# Side-chain replacements in a minibinder against a putative adenylate kinase

The binder covers a surface of the putative adenylate kinase from Methanosarcina acetivorans where a helical stretch lies beside the largely looped C-terminal tail. Both segments mix acidic and nonpolar side chains. All structures here are models, and every statement about binding rests on calculation, not experiment.

Target sequence: MLIGLTGTPGTGKTSVSKLLEKKRQWKIIHLNELIKEEHLYTEVDEKRDSVVADMELVRSRLPELINEMEKEPANKVVILESHLAHYITDIVIVLRAYPPELKKRLEKRGYSEEKVNENAEAESIDLILAEAFEWCDKVFEINTTGRTAEETAGDVEKIIDSLLSGKEEQLQEYGPGSLDWIDSVP

Starting binder, 89 residues: GPLSKAEVENAISKLEEFADEVKDLNEELYNIILEAIEIVRAGLSPRELIAKLYEMLDKLDAVETDNPEVKRLIRHTIGVGHKAIIRSR

This is the structural model for those sequences.
Amino acid sequence: MLIGLTGTPGTGKTSVSKLLEKKRQWKIIHLNELIKEEHLYTEVDEKRDSVVADMELVRSRLPELINEMEKEPANKVVILESHLAHYITDIVIVLRAYPPELKKRLEKRGYSEEKVNENAEAESIDLILAEAFEWCDKVFEINTTGRTAEETAGDVEKIIDSLLSGKEEQLQEYGPGSLDWIDSVP
Amino acid sequence: GPLSKAEVENAISKLEEFADEVKDLNEELYNIILEAIEIVRAGLSPRELIAKLYEMLDKLDAVETDNPEVKRLIRHTIGVGHKAIIRSR
Repeated sequence: MLIGLTGTPGTGKTSVSKLLEKKRQWKIIHLNELIKEEHLYTEVDEKRDSVVADMELVRSRLPELINEMEKEPANKVVILESHLAHYITDIVIVLRAYPPELKKRLEKRGYSEEKVNENAEAESIDLILAEAFEWCDKVFEINTTGRTAEETAGDVEKIIDSLLSGKEEQLQEYGPGSLDWIDSVP
Repeated sequence: GPLSKAEVENAISKLEEFADEVKDLNEELYNIILEAIEIVRAGLSPRELIAKLYEMLDKLDAVETDNPEVKRLIRHTIGVGHKAIIRSR
């Protein structure tokens, strides 16, 4: 089963996925690392030490990698971790964070003021959630505001375990659309 | 579903208020705001509305006059469009 773990930068995707890998031994594809390592990009932003993903290359490469991982019977779950995962997976979990808290997280990570504001605005208008609704068949939402990465990982585990057991009716609390942060940024 | 009547009227009211503030001060900005009002009033699908409002943000980036409040109002309306997409599924 392939699950996308997406969300605005700073919502905790990387921390949560690392906890799950350690706790559950689920396979994690960290898409940003894959893009850099395999040159799945069209442009390098040397000033920001970042790359511009080539989504055509990403979409052609990922099926091969996922098929290799799924050949092992113990690999029942593969998580694609990226703020781009919702363009690729049919099932996605969207991590959310209250935009003022998101700004603080990103500032601690050393993001520029411009980058912090861009991400907070994107989060305030539900950008990734709305994109996930356009691209994905199943969308789940987790509010990470005021919560630890361990607590968020527990919610991700519950979602995935319920999907594996075919008990999706237990996932109503993770239904998207309950958050309204549109006025949380100037 | 589409934007509600209340959502449309609120977005237009905010844009009209700012249009009145700039009408005699900046003709280029005023005309861009009027275009945005027409886009919101047109009854477009949320997806079409959002696409056209992003085009308006690009036009505002080309205007030399500082317009952060107009950009904020347009981003807010894009957010309302996103909510309409989310609630329609």

The site comprises target residues from E121 to E134 and from P176 to P186. The binder meets it mainly through helix 4 and the loop that follows. Each round makes replacements in the reference, the best design up to that point.

## Round 1: A36V/M56Q/A62E

A36V/M56Q/A62E leaves predicted binding about the same. These positions in binder helices 2 and 3 make no lasting contact with the target before or after replacement, which probably explains the tolerance. The starting design remains the reference.

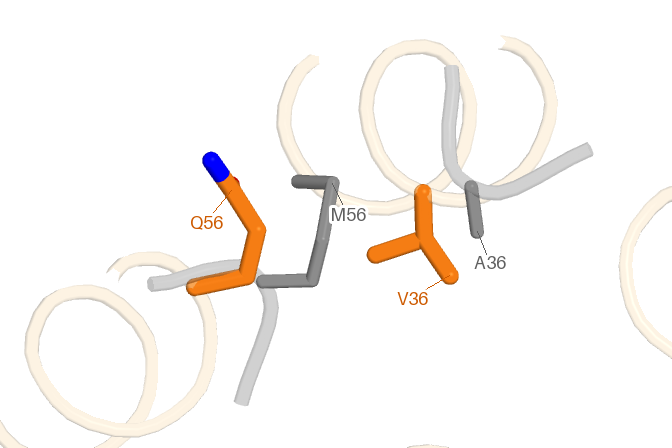
A36V and M56Q, with no target residue near enough to draw; close-ups show old side chains in gray, new ones in orange and target residues in blue. Here and below, any dashes link polar atoms that lie close in one sampled model; the text follows the consensus of the predictions, so the two can differ.

## Round 2: R72K/R75L/H76K

R72K/R75L/H76K, in helix 4, gives a predicted gain and becomes the reference. Binder L75 gives up arginine's salt bridge to target E121 but still rests against it, while K76 forms a salt bridge with target D183 where histidine had a hydrogen bond. All three new side chains reach target V185. Nonpolar cover of the tail and the new charge pair may both help, but their shares cannot be separated.

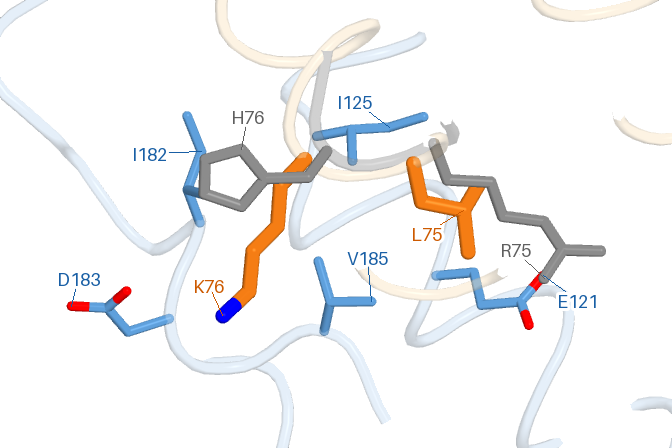
H76K and R75L with target E121, I125, I182, D183 and V185.

## Round 3: K14R/F18Y/Y30A

With K14R/F18Y/Y30A, predicted binding is essentially unchanged, and the reference stands. In this background, neither the old nor the new side chains in helices 1 and 2 engage the target consistently.

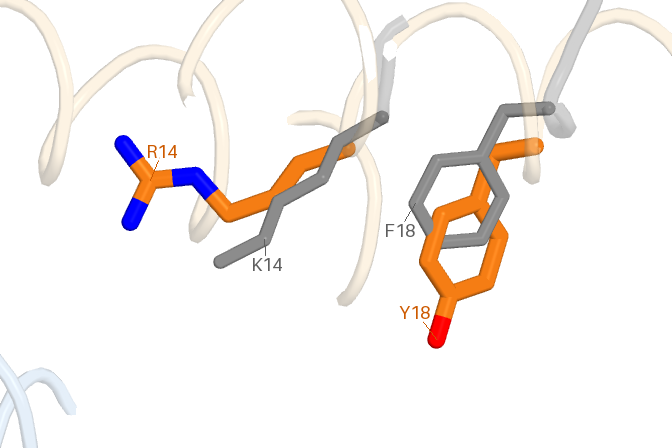
K14R and F18Y, with no target residue close enough to be shown.

## Round 4: K72Y/K83R/I85H

K72Y/K83R/I85H causes a large predicted loss and is dropped. Binder Y72 trades target V185 for E121 and P186, R83 adds a salt bridge to target D180, and H85 hydrogen-bonds to target E134, which isoleucine only grazed. These added interactions along helix 4 do not explain the loss.

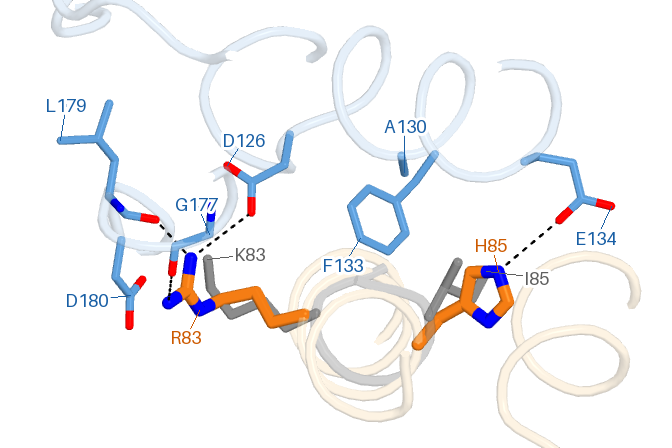
K83R and I85H with target residues including D126, F133, E134 and D180.

## Round 5: Y54I/L75K/I86W

After Y54I/L75K/I86W, predicted binding is much weaker, and the set is discarded. The binder cannot be placed reliably, so its new contacts are unknown. In the reference, Y54 in helix 3 is peripheral, L75 meets target E121 and V185, and I86 sits against target L129, A130 and F133. Tryptophan may be too bulky for that patch, though it is not tested alone.

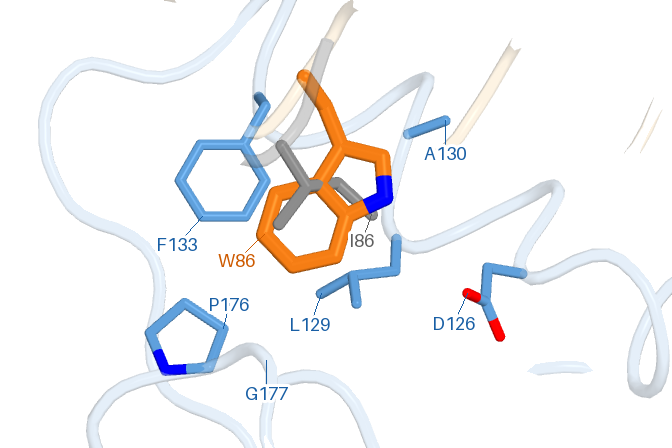
I86W with target D126, L129, A130, F133, P176 and G177.

## Round 6: K72I

K72I alone produces a predicted loss, so lysine stays. Isoleucine keeps the contact with target V185 and adds P186, but the salt bridge from binder R47 to target E134 disappears, as do some contacts of binder K76 and K83. A flexible, positive side chain may suit the end of this acidic tail better than a branched, nonpolar one.

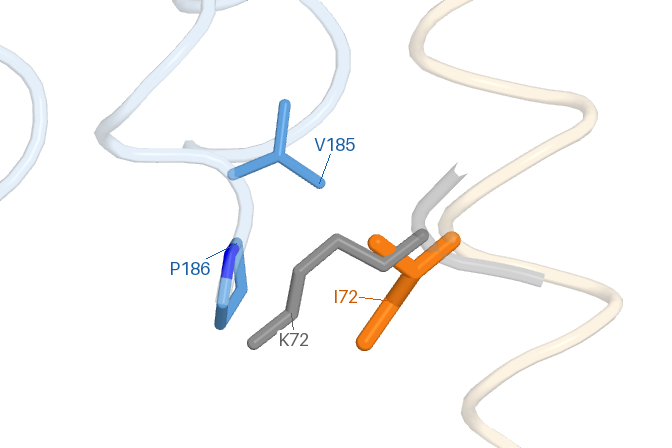
K72I with target V185 and P186.

## Round 7: H82S/I85N/R89V

H82S/I85N/R89V weakens predicted binding greatly and is not kept. No trustworthy placement of the binder emerges. In the reference, H82 hydrogen-bonds to the backbone of target I125 and lies against L127 and A130, R89 bonds to the target backbone around F133, and I85 is marginal. Removing the side chains that hold the target backbone is a plausible cause.

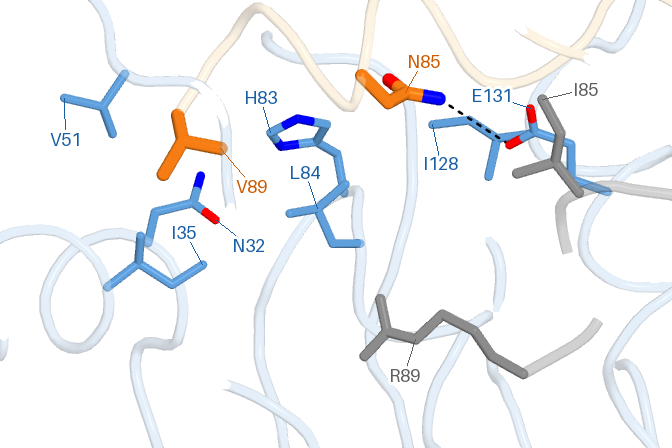
R89V and I85N, with the old binder overlaid on the new pose, near target N32, I35, V51, H83, L84, I128 and E131.

## Round 8: S4T/E17R/G81A

S4T/E17R/G81A strengthens predicted binding, and all three replacements are carried forward. In helix 1, R17 forms a salt bridge with target D183 where glutamate had no stable contact, and binder K14 now pairs with target D180. Positions 4 and 81 stay out of steady contact. Charge reversal beside the acidic tail is the likeliest explanation, although no variant isolates it.

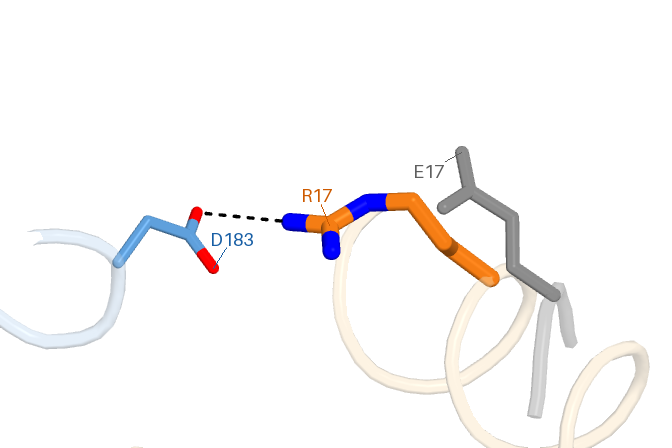
E17R with target D183, the old binder overlaid on the new pose.

## Round 9: I86V

I86V brings a predicted loss and is set aside. Valine, one carbon smaller, still touches target L129 and F133 but no longer reaches A130 or P176, and binder K76 loses its salt bridge to target D183. In this background, the smaller side chain appears to fill the nonpolar patch less well.

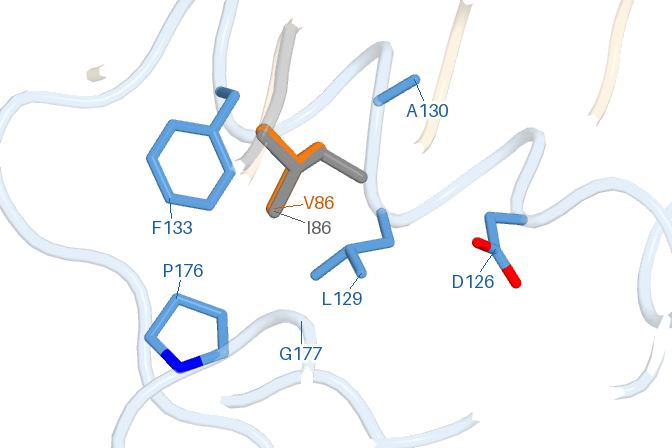
I86V with target residues including L129, A130, F133 and P176.

## Round 10: R87L

R87L makes no appreciable difference to predicted binding, and arginine is retained. Either side chain leans on target G177 from helix 4, suggesting that this contact does not need a charge.

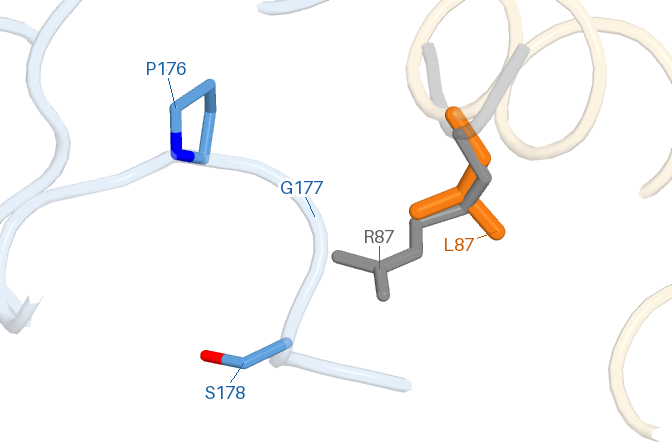
R87L with target P176, G177 and S178.

## Round 11: I86F

For I86F, the predicted loss is large, so isoleucine stays. The ring keeps target L129, A130 and F133, adds D126 and G177, and leaves P176. Meanwhile binder H82 parts from target L127, and K76 loses its salt bridge to D183. An oversized residue may displace its neighbours, which would also fit the set containing I86W.

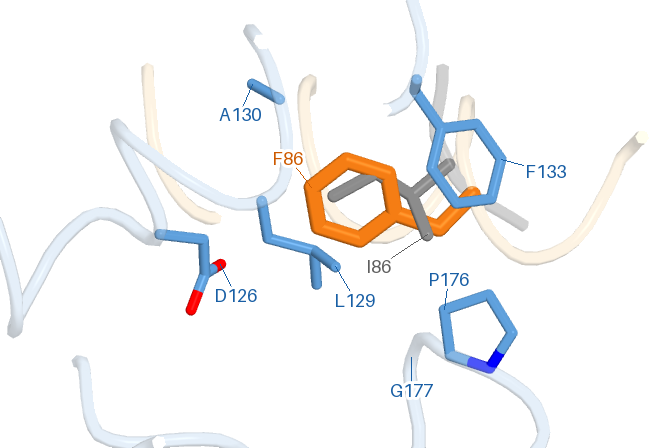
I86F with target D126, L129, A130, F133, P176 and G177.

## Round 12: R17H/K83L/R87S

R17H/K83L/R87S makes predicted binding far weaker and is rejected. Binder H17 loses the salt bridge to target D183, L83 loses both the bridge to target D126 and the hydrogen bond to the L179 backbone, and S87 only brushes target G177. Stripping positive charge from opposite these aspartates probably accounts for the combined effect.

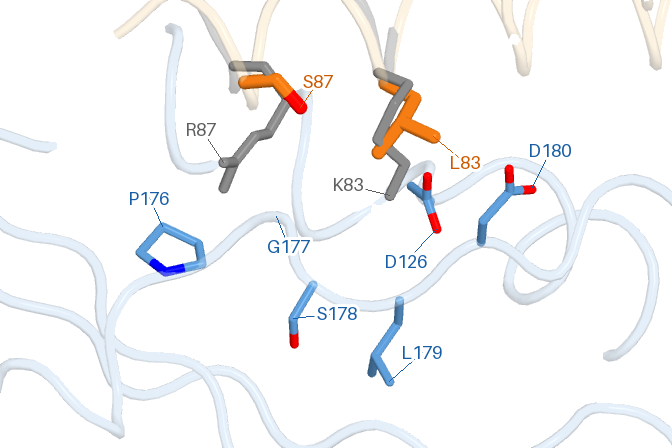
K83L and R87S with target residues including D126, G177, L179 and D180.

## Round 13: K14R

K14R yields a slight predicted gain and enters the reference. Arginine keeps lysine's contacts with target D180 and I182, and its broad guanidinium group also bridges to D183. Binder K76 loses its own bridge to D183, perhaps limiting the benefit. The same replacement made no steady contact in round 3, before helix 1 engaged the tail.

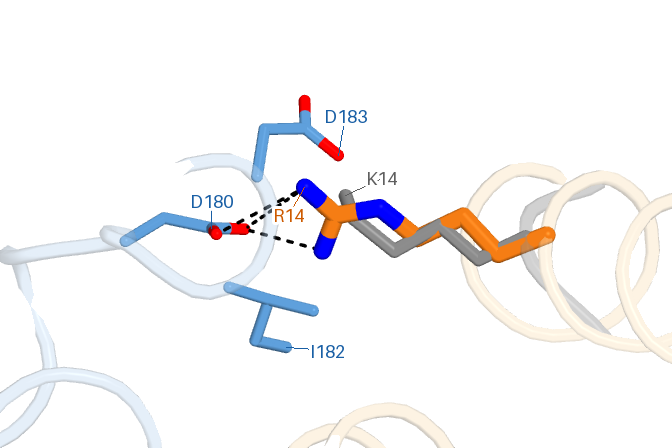
K14R with target D180, I182 and D183.

## Round 14: Y54H

Y54H is neutral for predicted binding and is not adopted. Both rings merely skim target E134 from helix 3, consistent with a position at the rim of the interface.

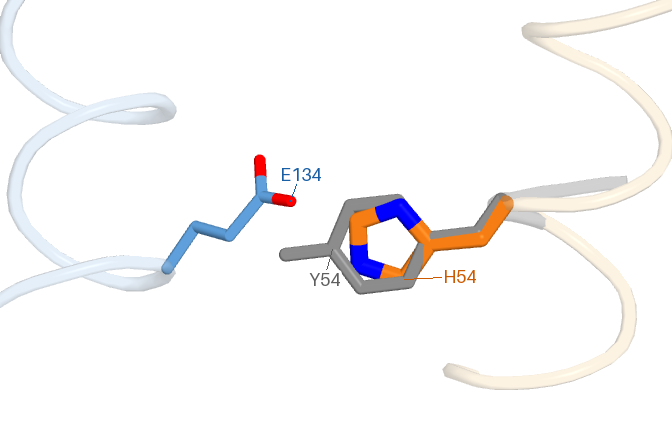
Y54H with target E134.

## Round 15: K83E

K83E leads to a large predicted loss, and the reference holds. Lysine pairs with target D126 and donates a hydrogen bond to the L179 backbone. Glutamate does neither and places a negative charge close to target D126 and D180, so repulsion probably compounds the missing bonds.

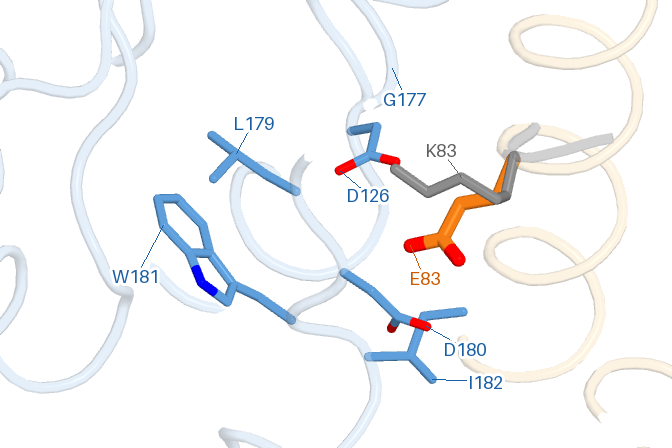
K83E with target residues including D126, L179, D180 and I182.

## Round 16: L75K/K83T/R89M

With L75K/K83T/R89M, predicted binding falls sharply, and none is kept. Binder K75 gains a salt bridge to target E121 but leaves V185. T83 offers target D126 only a hydrogen bond, and M89 stays against target F133 without bonding to its backbone. The new charge pair seems unable to offset these changes, whose individual costs are unresolved.

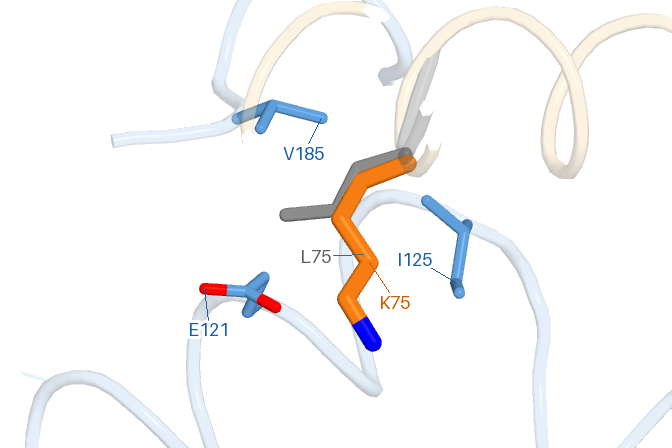
L75K with target E121, I125 and V185.

## Round 17: K76L

K76L leaves predicted binding level, and lysine remains. Both side chains lie against target I182 and V185. With binder R14 and R17 available to pair with target D183, position 76 may serve mainly as a nonpolar contact.

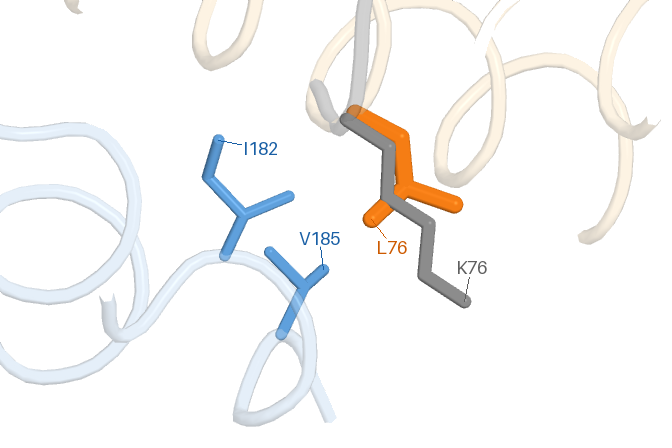
K76L with target I182 and V185.

## Round 18: K76L/K83Q/I86V

K76L/K83Q/I86V roughly matches the reference in predicted binding and does not displace it. Binder L76 keeps target I182 and V185, Q83 exchanges lysine's bonds for a hydrogen bond to target D180 and contact with I182, and V86 swaps target A130 for P176. Glutamine may be a workable polar substitute, but the contacts do not clearly explain why the earlier cost of I86V is absent.

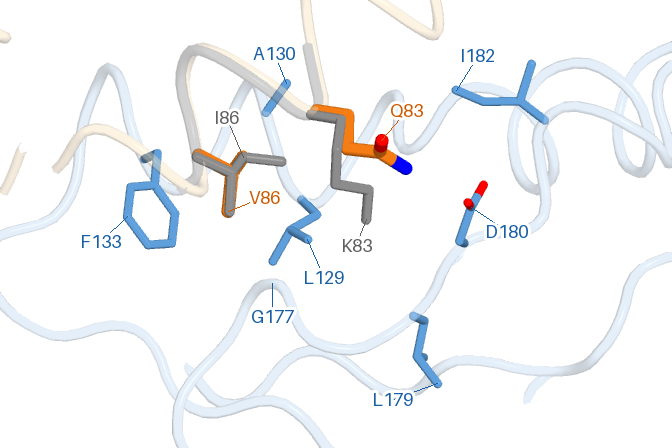
I86V and K83Q with target residues including L129, A130, F133, D180 and I182.

## Round 19: K83V

K83V results in weaker predicted binding and is not retained. Valine scarcely reaches target D126, D180 and I182 and cannot form lysine's polar bonds. Binder L75 also loses its target contacts. The loss is smaller than with glutamate, as expected if valine removes attraction without adding repulsion.

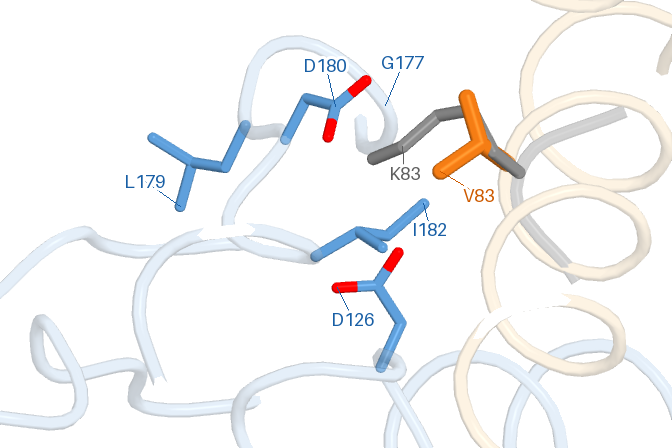
K83V with target D126, G177, L179, D180 and I182.

## Final design: S4T/K14R/E17R/R72K/R75L/H76K/G81A

The design from round 13 ranks highest in the series. Its predicted binding is much stronger than that of the starting binder, and its interface is modelled with confidence.

Final sequence: GPLTKAEVENAISRLERFADEVKDLNEELYNIILEAIEIVRAGLSPRELIAKLYEMLDKLDAVETDNPEVKKLILKTIGVAHKAIIRSR

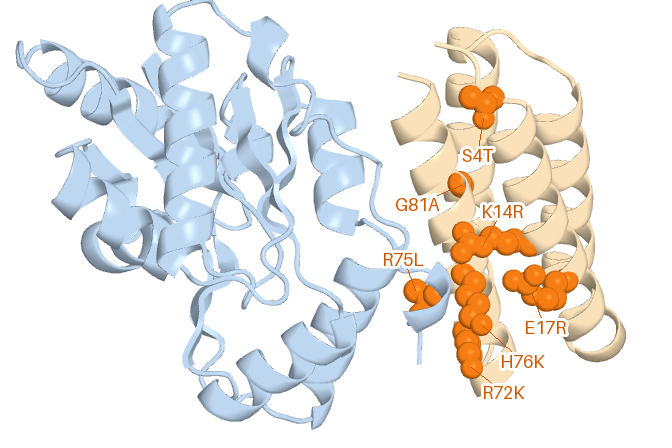
The final complex, with the target in pale blue, the binder in pale orange and side chains that differ from the start as orange spheres.

The predictions favor a binder that presents positive charge to target D126, D180 and D183 while covering the nonpolar residues around them. Binder position 83 is best supported as lysine, which reaches both D126 and the L179 backbone; glutamine is tolerated in one combination. Arginines at binder positions 14 and 17 extend the charge pairing to helix 1.

Along helix 4, the models favor isoleucine at 86 against target L129, A130 and F133, and lysine over isoleucine at 72. Leucine at 75 covers target I125 and V185, while binder H82 and R89 hydrogen-bond to the target backbone, although support for these three comes only from combined replacements. Positions 76 and 87 accept either a long basic side chain or leucine.

The choices to avoid, by these predictions, are an acidic or small nonpolar residue at 83, an aromatic ring at 86, and joint removal of the backbone-bonding side chains at 82 and 89. Valine at 86 is also unfavorable on its own. Extra contacts are not enough to ensure a predicted gain: size and charge appear to need to match the part of the target they face.